A phenylalanine on a helix of the target stood out at this site, its ring forming part of an aromatic patch flanked by arginines. The target was a nucleotidyltransferase domain-containing protein from Archaeoglobus sp., and the binder was an 81-residue minibinder that met it with two helices and a loop.

Target sequence: MTTDVRAHTVDESEREKIVKKLTEVLRGKEEVIFAYLHGSFLTGNFRDVDVAVYLTESKDVSYELNLEVELKEILKLPVDVRILNSAPLSFRFNVIKNGLILFSRDERARSEFESKTISEYHDFAYFRKRYRREALGI

Starting binder: QSSDEDDDDEEERRRAMRKKILKNIAYLISEINEFEAFLEDDGDGDDDDDDEATIESLEAYLAELYQHLKKEFDLLRKVDQ

Predicted complex (target, then binder):
């Protein structure tokens, strides 16, 4: 018996079904303006299905937890939900750069969110060029 | 018998909430560490006004992150009671 089912792998067909189902559920929630899928689910083995949502108004950790529970029940996979509205800048930038848009019901709002995030991140990009990568210890 | 199910559900939810808050804290700490490293590496010879504005913006962002982190620790304390 294997008790270490920490990572999951899905084939392309299963991935497409998960993406479609996730999109369907999230699109049905009026408070969700747009959403991204991100993280290791997009690149291979994964522990969680990572979802980022942008909401009509800021909500607290209870919203994230409630949605995670609902999505886990539907997908039969662990889900991590993060609210983008107040997430750290590097997180928002990474989601925009490396994520997959699931849907958007307001493209102007999404464009403004992405433009603001990218602009803020690039304001600090000049700073990053001045530091050696070895000194940062990534 | 079934009267204890509400207590078990509430405990399970509290544990899940705690885990969520801890992960938020981890994201904030990671961001703070990354951006503080930039400040420490760039201490010398910059007298460009653009560089000063960028440093001030970075310091303001770090202050915002620290305030957010404090809020998350307060939430954690409430969950732990």
């Amino acid at each position: 018996m294997t008790t270490d089912v920490r990572a999951h792998t899905v084939d392309e067909s299963e991935r497409e079904k998960i993406v479609k189902k996730l999109t369907e559920v999230l699109r049905g929630k009026e408070e969700v303006i747009f959403a991204y899928l991100h993280g290791s689910f997009l690149t291979g083995n994964f522990r969680d299905v990572d979802v980022a949502v942008y909401l009509t108004e800021s909500k607290d950790v209870s919203y994230e937890l409630n949605l995670e529970v609902e999505l886990k029940e539907i997908l039969k996979l662990p889900v991590d939900v993060r609210i983008l509205n107040s997430a750290p800048l590097s997180f928002r930038f990474n989601v925009i750069k490396n994520g997959l848009i699931l849907f958007s019901r307001d493209e102007r709002a999404r464009s403004e969110f992405e433009s603001k995030t990218i602009s803020e991140y690039h304001d600090f990009a000049y700073f990053r060029k001045r530091y050696r990568r070895e000194a940062l210890g990534i | 018998q079934s009267s204890d199910e509400d207590d078990d559900d509430e405990e399970e939810r509290r544990r899940a909430m705690r885990k969520k808050i801890l992960k938020n804290i981890a994201y904030l700490i990671s961001e703070i560490n990354e951006f503080e490293a930039f400040l420490e590496d760039d201490g010398d010879g910059d007298d460009d006004d653009d560089d000063e504005a960028t440093i001030e913006s970075l310091e303001a962002y770090l202050a915002e992150l620290y305030q957010h982190l404090k809020k998350e620790f307060d939430l954690l304390r409430k969950v732990d009671q």

All structures and binding effects here were model predictions, and experiments might show otherwise. Each step mutated the template, meaning the best binder up to that point, and was compared with it.

## Step 1: Lys23 and Thr54

Lys23 to Arg and Thr54 to Tyr were introduced together, and predicted affinity was maintained. On the first helix, Arg23 only grazed target Asp80, giving up lysine's salt bridge but also escaping the like charge of target Arg82. On the second, Tyr54 met target Phe127 as threonine had. The template stayed.

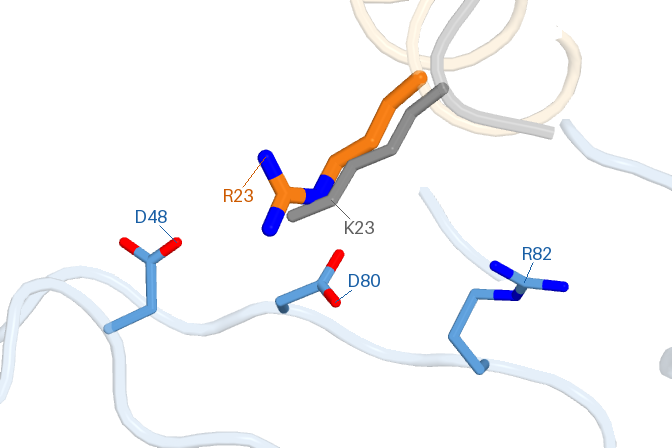
Lys23 to Arg near target Asp80 and Arg82, with the old side chain gray, the new one orange and target residues blue. Only one of the repeated predictions is pictured each time, with dashes for its possible hydrogen bonds; the text goes by what most predictions agree on, which may be fewer bonds.

## Step 2: Tyr27 and Tyr61

The binder was modified through Tyr27 to Gln and Tyr61 to Trp, and its predicted affinity fell sharply. Tyr27, on the first helix, had rested against target Arg82. Tyr61, on the second, had touched target Leu89 and Phe124 while hydrogen-bonding to the Leu89 backbone. The variant could not be placed reliably, leaving the cause unresolved, and was discarded.

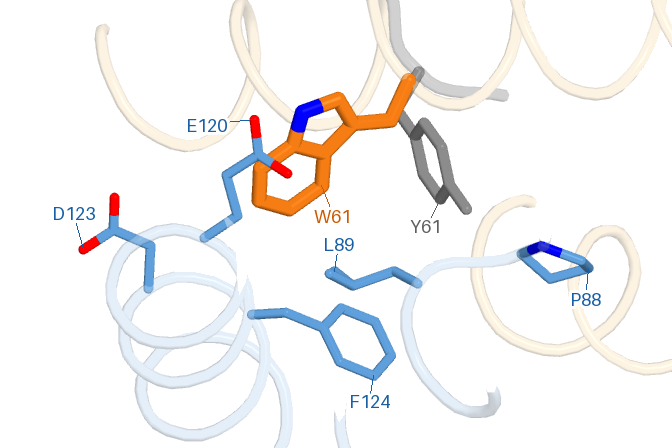
Tyr61 to Trp near target Pro88, Leu89 and Phe124.

## Step 3: Tyr61

The Tyr61 to Met variant was dropped, with far weaker binding predicted. Methionine found no lasting partner, and the binder shifted, disturbing even the first helix's contacts. Tyrosine had probably served as an anchor, offering a ring to target Leu89 and Phe124 and a hydroxyl suited to the Leu89 backbone. Methionine had neither.

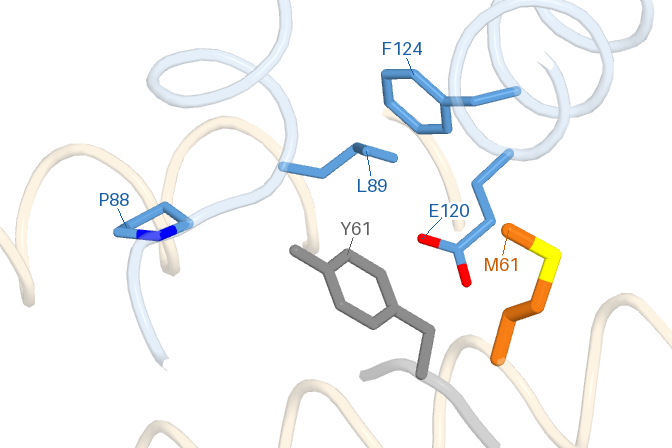
Tyr61 to Met near target Leu89 and Phe124.

## Step 4: Glu34 and Ala37

With Glu34 to Arg and Ala37 to Leu, both on the first helix, modelled binding held steady. Arg34 lay against target Arg128, replacing a salt bridge with like charges, while the Leu37 backbone hydrogen-bonded to target Tyr131. Either the bridge mattered little or new contacts offset its loss. Neither mutation was kept.

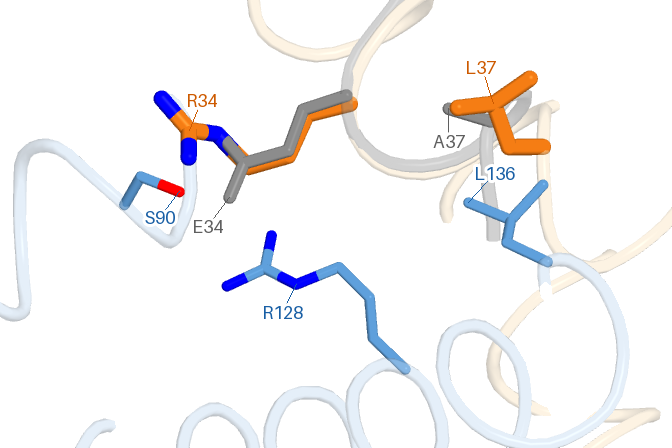
Glu34 to Arg and Ala37 to Leu near target Ser90, Arg128 and Leu136.

## Step 5: Ile55

In the predictions, Ile55 to Val appeared neutral. This second-helix isoleucine had only brushed target Phe127, so the shorter valine probably sacrificed little by losing touch. Isoleucine stayed.

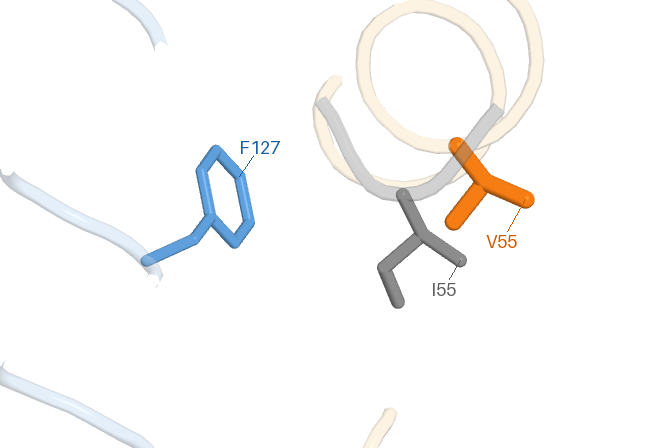
Ile55 to Val near target Phe127.

## Step 6: Met17 and Asp41

Met17 to Asp and Asp41 to Val were made on the first helix, and predicted affinity worsened. Methionine had spanned target Val61, Ser62 and Leu65, whereas aspartate reached only Leu65, and binder Arg13 and Ala16 lost their contacts nearby. Val41 still met target Tyr131. A short, charged side chain on a largely hydrophobic surface was the likelier cause, though it was not tested alone. The pair was discarded.

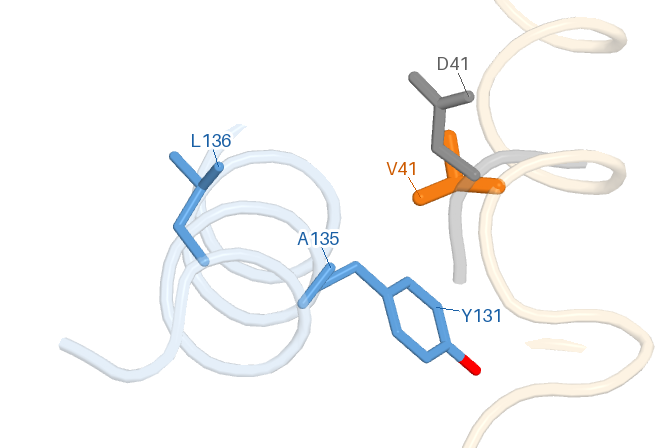
Asp41 to Val near target Tyr131, Ala135 and Leu136.

## Step 7: Asp51

Asp51 to Glu lengthened a second-helix side chain, and computed affinity held steady. Glutamate preserved the salt bridge to target Arg130 and also reached target Phe127. Either acid apparently served, and the template kept aspartate.

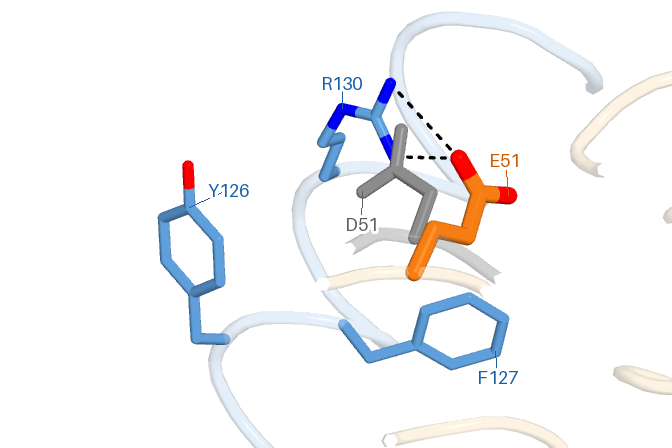
Asp51 to Glu near target Phe127 and Arg130.

## Step 8: Glu31

The Glu31 to Asp variant was a keeper, predicted to bind better. Midway along the first helix, both acids hydrogen-bonded to target Ser90 and to the backbone of Leu89 and Ser90, where a helix begins and can welcome a carboxylate. Aspartate lost contact with target Pro88, but binder Tyr27 and Leu28 gained it, suggesting that the shorter side chain let the helix settle closer. This became the template.

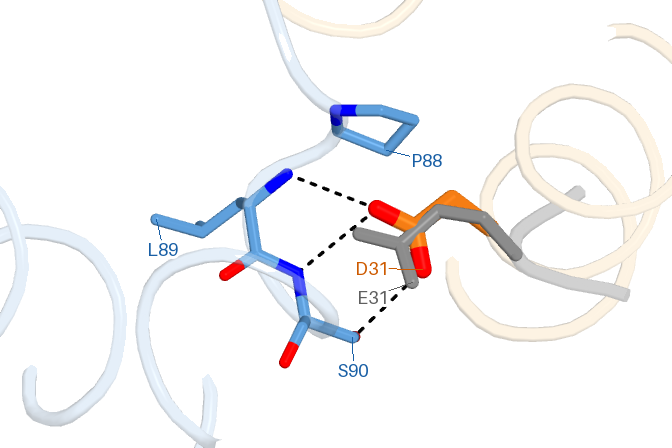
Glu31 to Asp near target Pro88, Leu89 and Ser90.

## Step 9: Tyr27 and Phe35

With Tyr27 to Ser and Phe35 to Tyr, predicted binding weakened. Tyr27 had covered target Arg82, Pro88 and Phe91, while serine offered only a hydrogen bond to Arg82. Farther along the first helix, Tyr35 retained target Phe124 and added a hydrogen bond to target Arg128. Losing the ring at 27 was a plausible cause, but the mutations were not separated. Neither was kept.

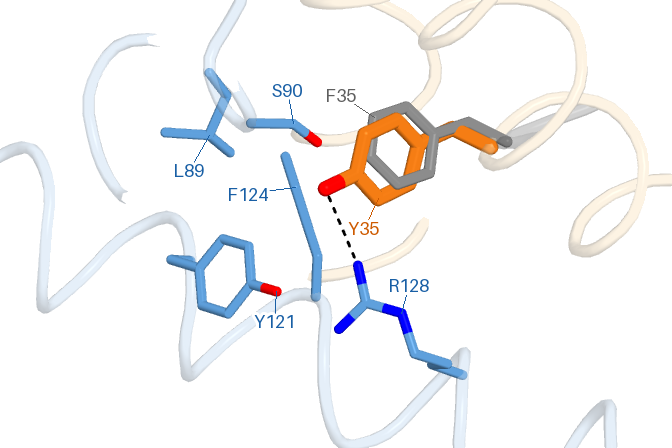
Phe35 to Tyr near target Phe124 and Arg128.

## Step 10: Asn24 and Asp46

According to the model, Asn24 to His with Asp46 to Gly appeared to boost binding. On the first helix, asparagine had by now only skimmed target Arg82. Histidine laid its ring against target Val61 and Arg82 and hydrogen-bonded to target Glu64, while binder Lys20 and Lys23 no longer crowded Arg82's positive charge. Loop position 46 had no stable partner in this template or the variant. The contacts pointed to histidine, without excluding a role for glycine, and both entered the template.

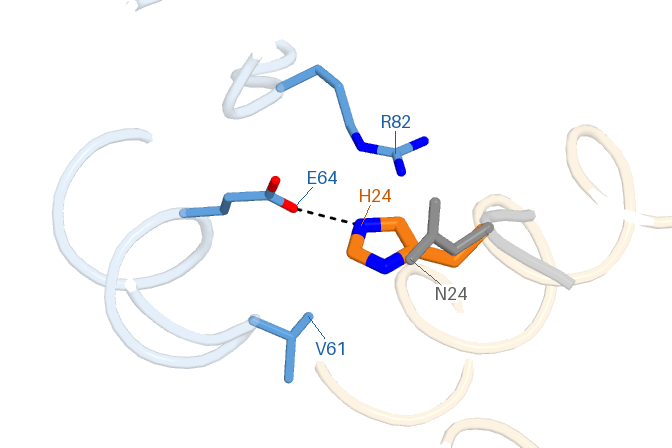
Asn24 to His near target Val61, Glu64 and Arg82.

## Step 11: Lys20 and Phe35

Lys20 to Asn was paired with Phe35 to Tyr, and predicted affinity worsened greatly. The first-helix lysine had stretched across target Val61 and Leu65, formed salt bridges with Glu64 and Glu68, and hydrogen-bonded to the Val81 backbone. Short, neutral asparagine managed only contact with Val61 and a hydrogen bond to Glu68. Tyr35 behaved as in step 9, so the lost lysine seemed the main cost, although tyrosine could have contributed. The template stayed.

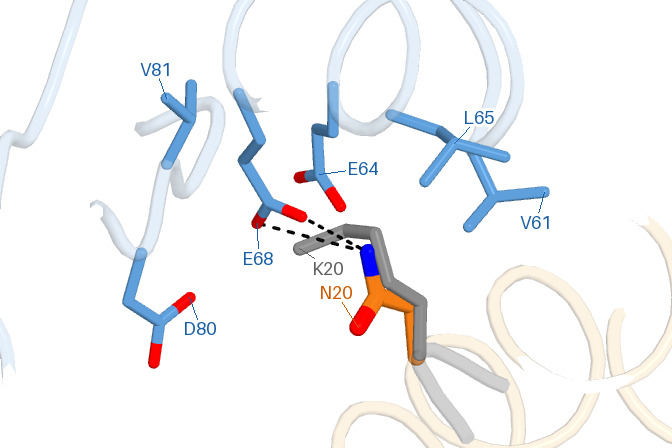
Lys20 to Asn near target Val61, Glu64, Leu65 and Glu68.

## Step 12: Ala37 and Thr54

The binder received Ala37 to Glu and Thr54 to Tyr, and its modelled affinity stayed level. Glu37 formed a salt bridge with target Arg128 where alanine had no partner. Tyr54 kept target Phe127, but binder Ile55 lost it. Salt bridges exposed to water often add little, which may have applied here. Neither mutation was retained.

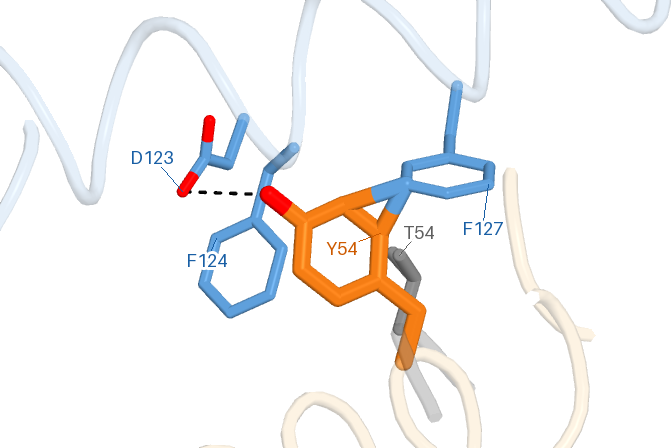
Thr54 to Tyr near target Asp123, Phe124 and Phe127.

## Step 13: Phe35

The Phe35 to His variant was dropped, being predicted to bind worse. Histidine left target Phe124, touching Tyr126 and hydrogen-bonding to Arg130 instead. The binder moved, and its Asp31 lost the hydrogen bond to the target's Ser90 backbone. A smaller, more polar ring probably held the Phe124 patch less well.

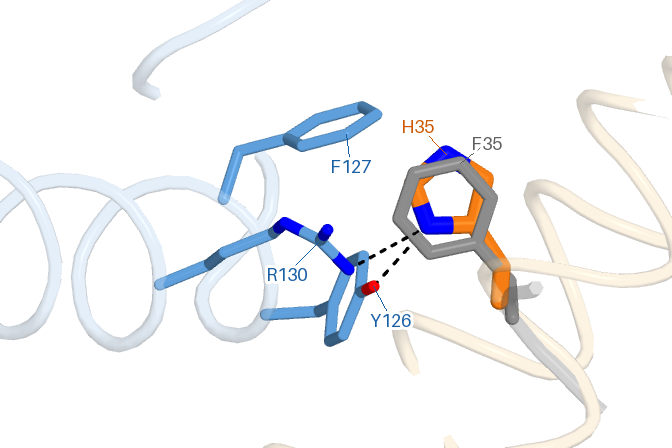
Phe35 to His near target Tyr126, Phe127 and Arg130, with the old binder laid onto the new pose.

## Step 14: His68

With His68 to Trp, predicted binding was about the same. The larger ring on the second helix leaned on target Ser86, which histidine had hardly reached. A small polar residue at the site's edge presumably offered little surface to bury. Histidine stayed.

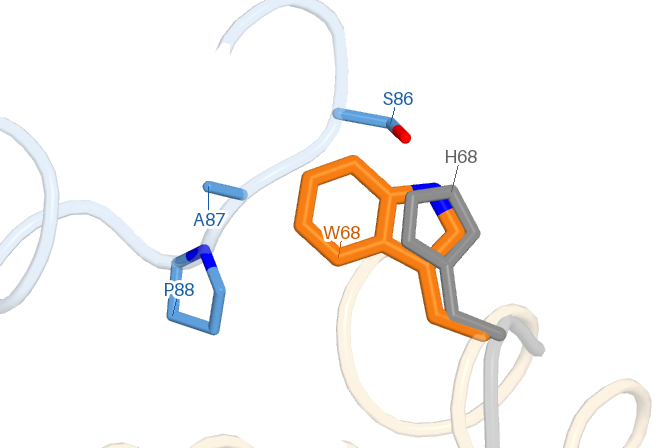
His68 to Trp near target Ser86, Ala87 and Pro88.

## Step 15: Asp48

Asp48 to Glu, in the binder's loop, appeared neutral in the model. Aspartate's salt bridge to target Arg130 disappeared, perhaps at little cost because binder Asp51 also paired with that arginine. The mutation was not adopted.

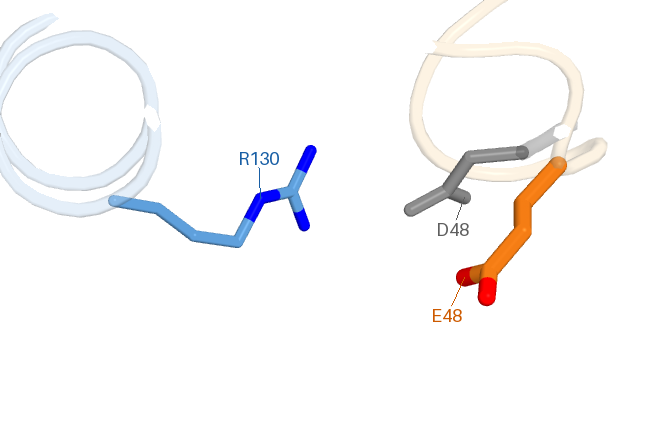
Asp48 to Glu near target Arg130.

## Step 16: Thr54

Thr54 to Tyr was made alone, and predicted affinity was maintained. Tyrosine touched target Phe124 as well as Phe127, while binder Asp51 lost contact with Phe127. As in steps 1 and 12, the added ring brought no evident benefit, and threonine stayed.

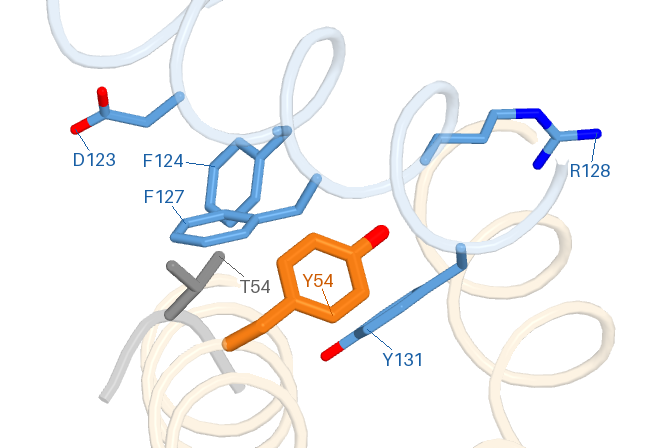
Thr54 to Tyr near target Phe124, Phe127 and Tyr131.

## Step 17: Arg13 and Tyr27

The first helix was altered through Arg13 to Lys and Tyr27 to Trp, and computed affinity fell. Lysine kept neither arginine's contact with target Leu65 nor its hydrogen bond to Asn66, and binder Ala16 and Lys20 also lost contacts. Trp27 retained target Phe91 and added Ser90. The helix's near end seemed to loosen, through either the lost arginine or the bulkier ring. Both mutations were discarded.

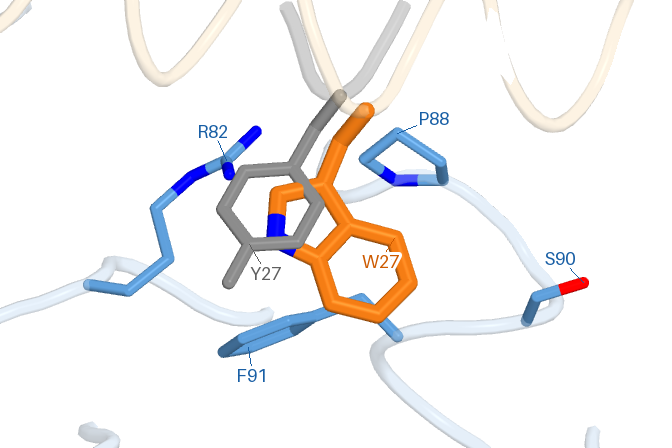
Tyr27 to Trp near target Pro88, Ser90 and Phe91.

## Step 18: Met17 and Lys20

The variant combining Met17 to Gln and Lys20 to Arg was dropped, with far weaker binding predicted. The original pair had covered target Val61 and Leu65, with lysine also bridging Glu64 and Glu68. No trustworthy placement emerged, so the loss could not be assigned to glutamine's polarity or arginine's shape.

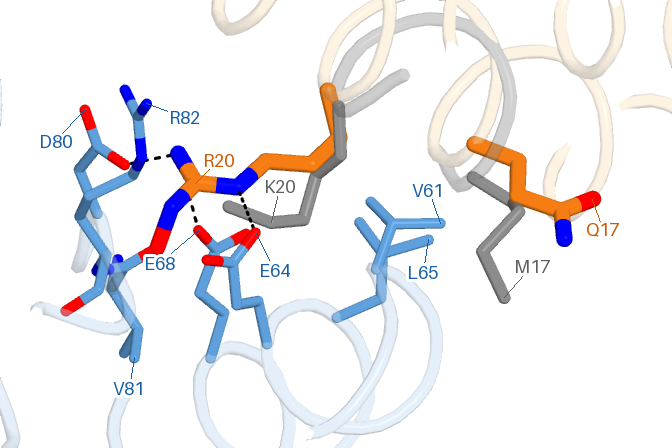
Lys20 to Arg and Met17 to Gln near target Val61, Glu64, Leu65 and Glu68.

## The final design

The best design was the template from step 10, carrying Asn24 to His, Glu31 to Asp and Asp46 to Gly. It was predicted to bind far better than the start, with a confidently modelled interface.

Final binder: QSSDEDDDDEEERRRAMRKKILKHIAYLISDINEFEAFLEDDGDGGDDDDDEATIESLEAYLAELYQHLKKEFDLLRKVDQ

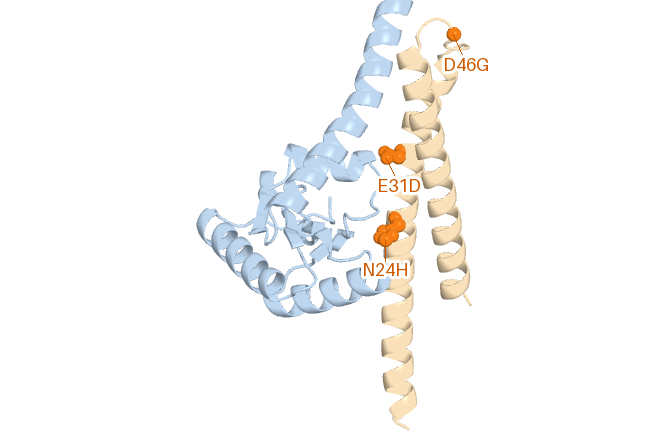
The final complex, with the target pale blue, the binder pale orange and side chains that differ from the start as orange spheres.

The predictions favored tyrosine at binder position 61 and phenylalanine at 35, both against target Phe124, and a short acid at 31 against the target's Leu89 and Ser90 backbone. With less certainty, since these changed only in pairs, they favored Lys20 between target Glu64 and Glu68, hydrophobic Met17 over target Val61 and Leu65, His24 beside target Glu64 and Arg82, Arg13 at target Asn66, and Tyr27 against target Phe91.

Extra bulk at binder positions 54 and 68, and rearranged salt bridges to target Arg128 and Arg130, brought no predicted gain. The changes to avoid, by these predictions, were removing the ring at 61, putting a small polar ring at 35 and, probably, placing short polar side chains at 17, 20 or 27.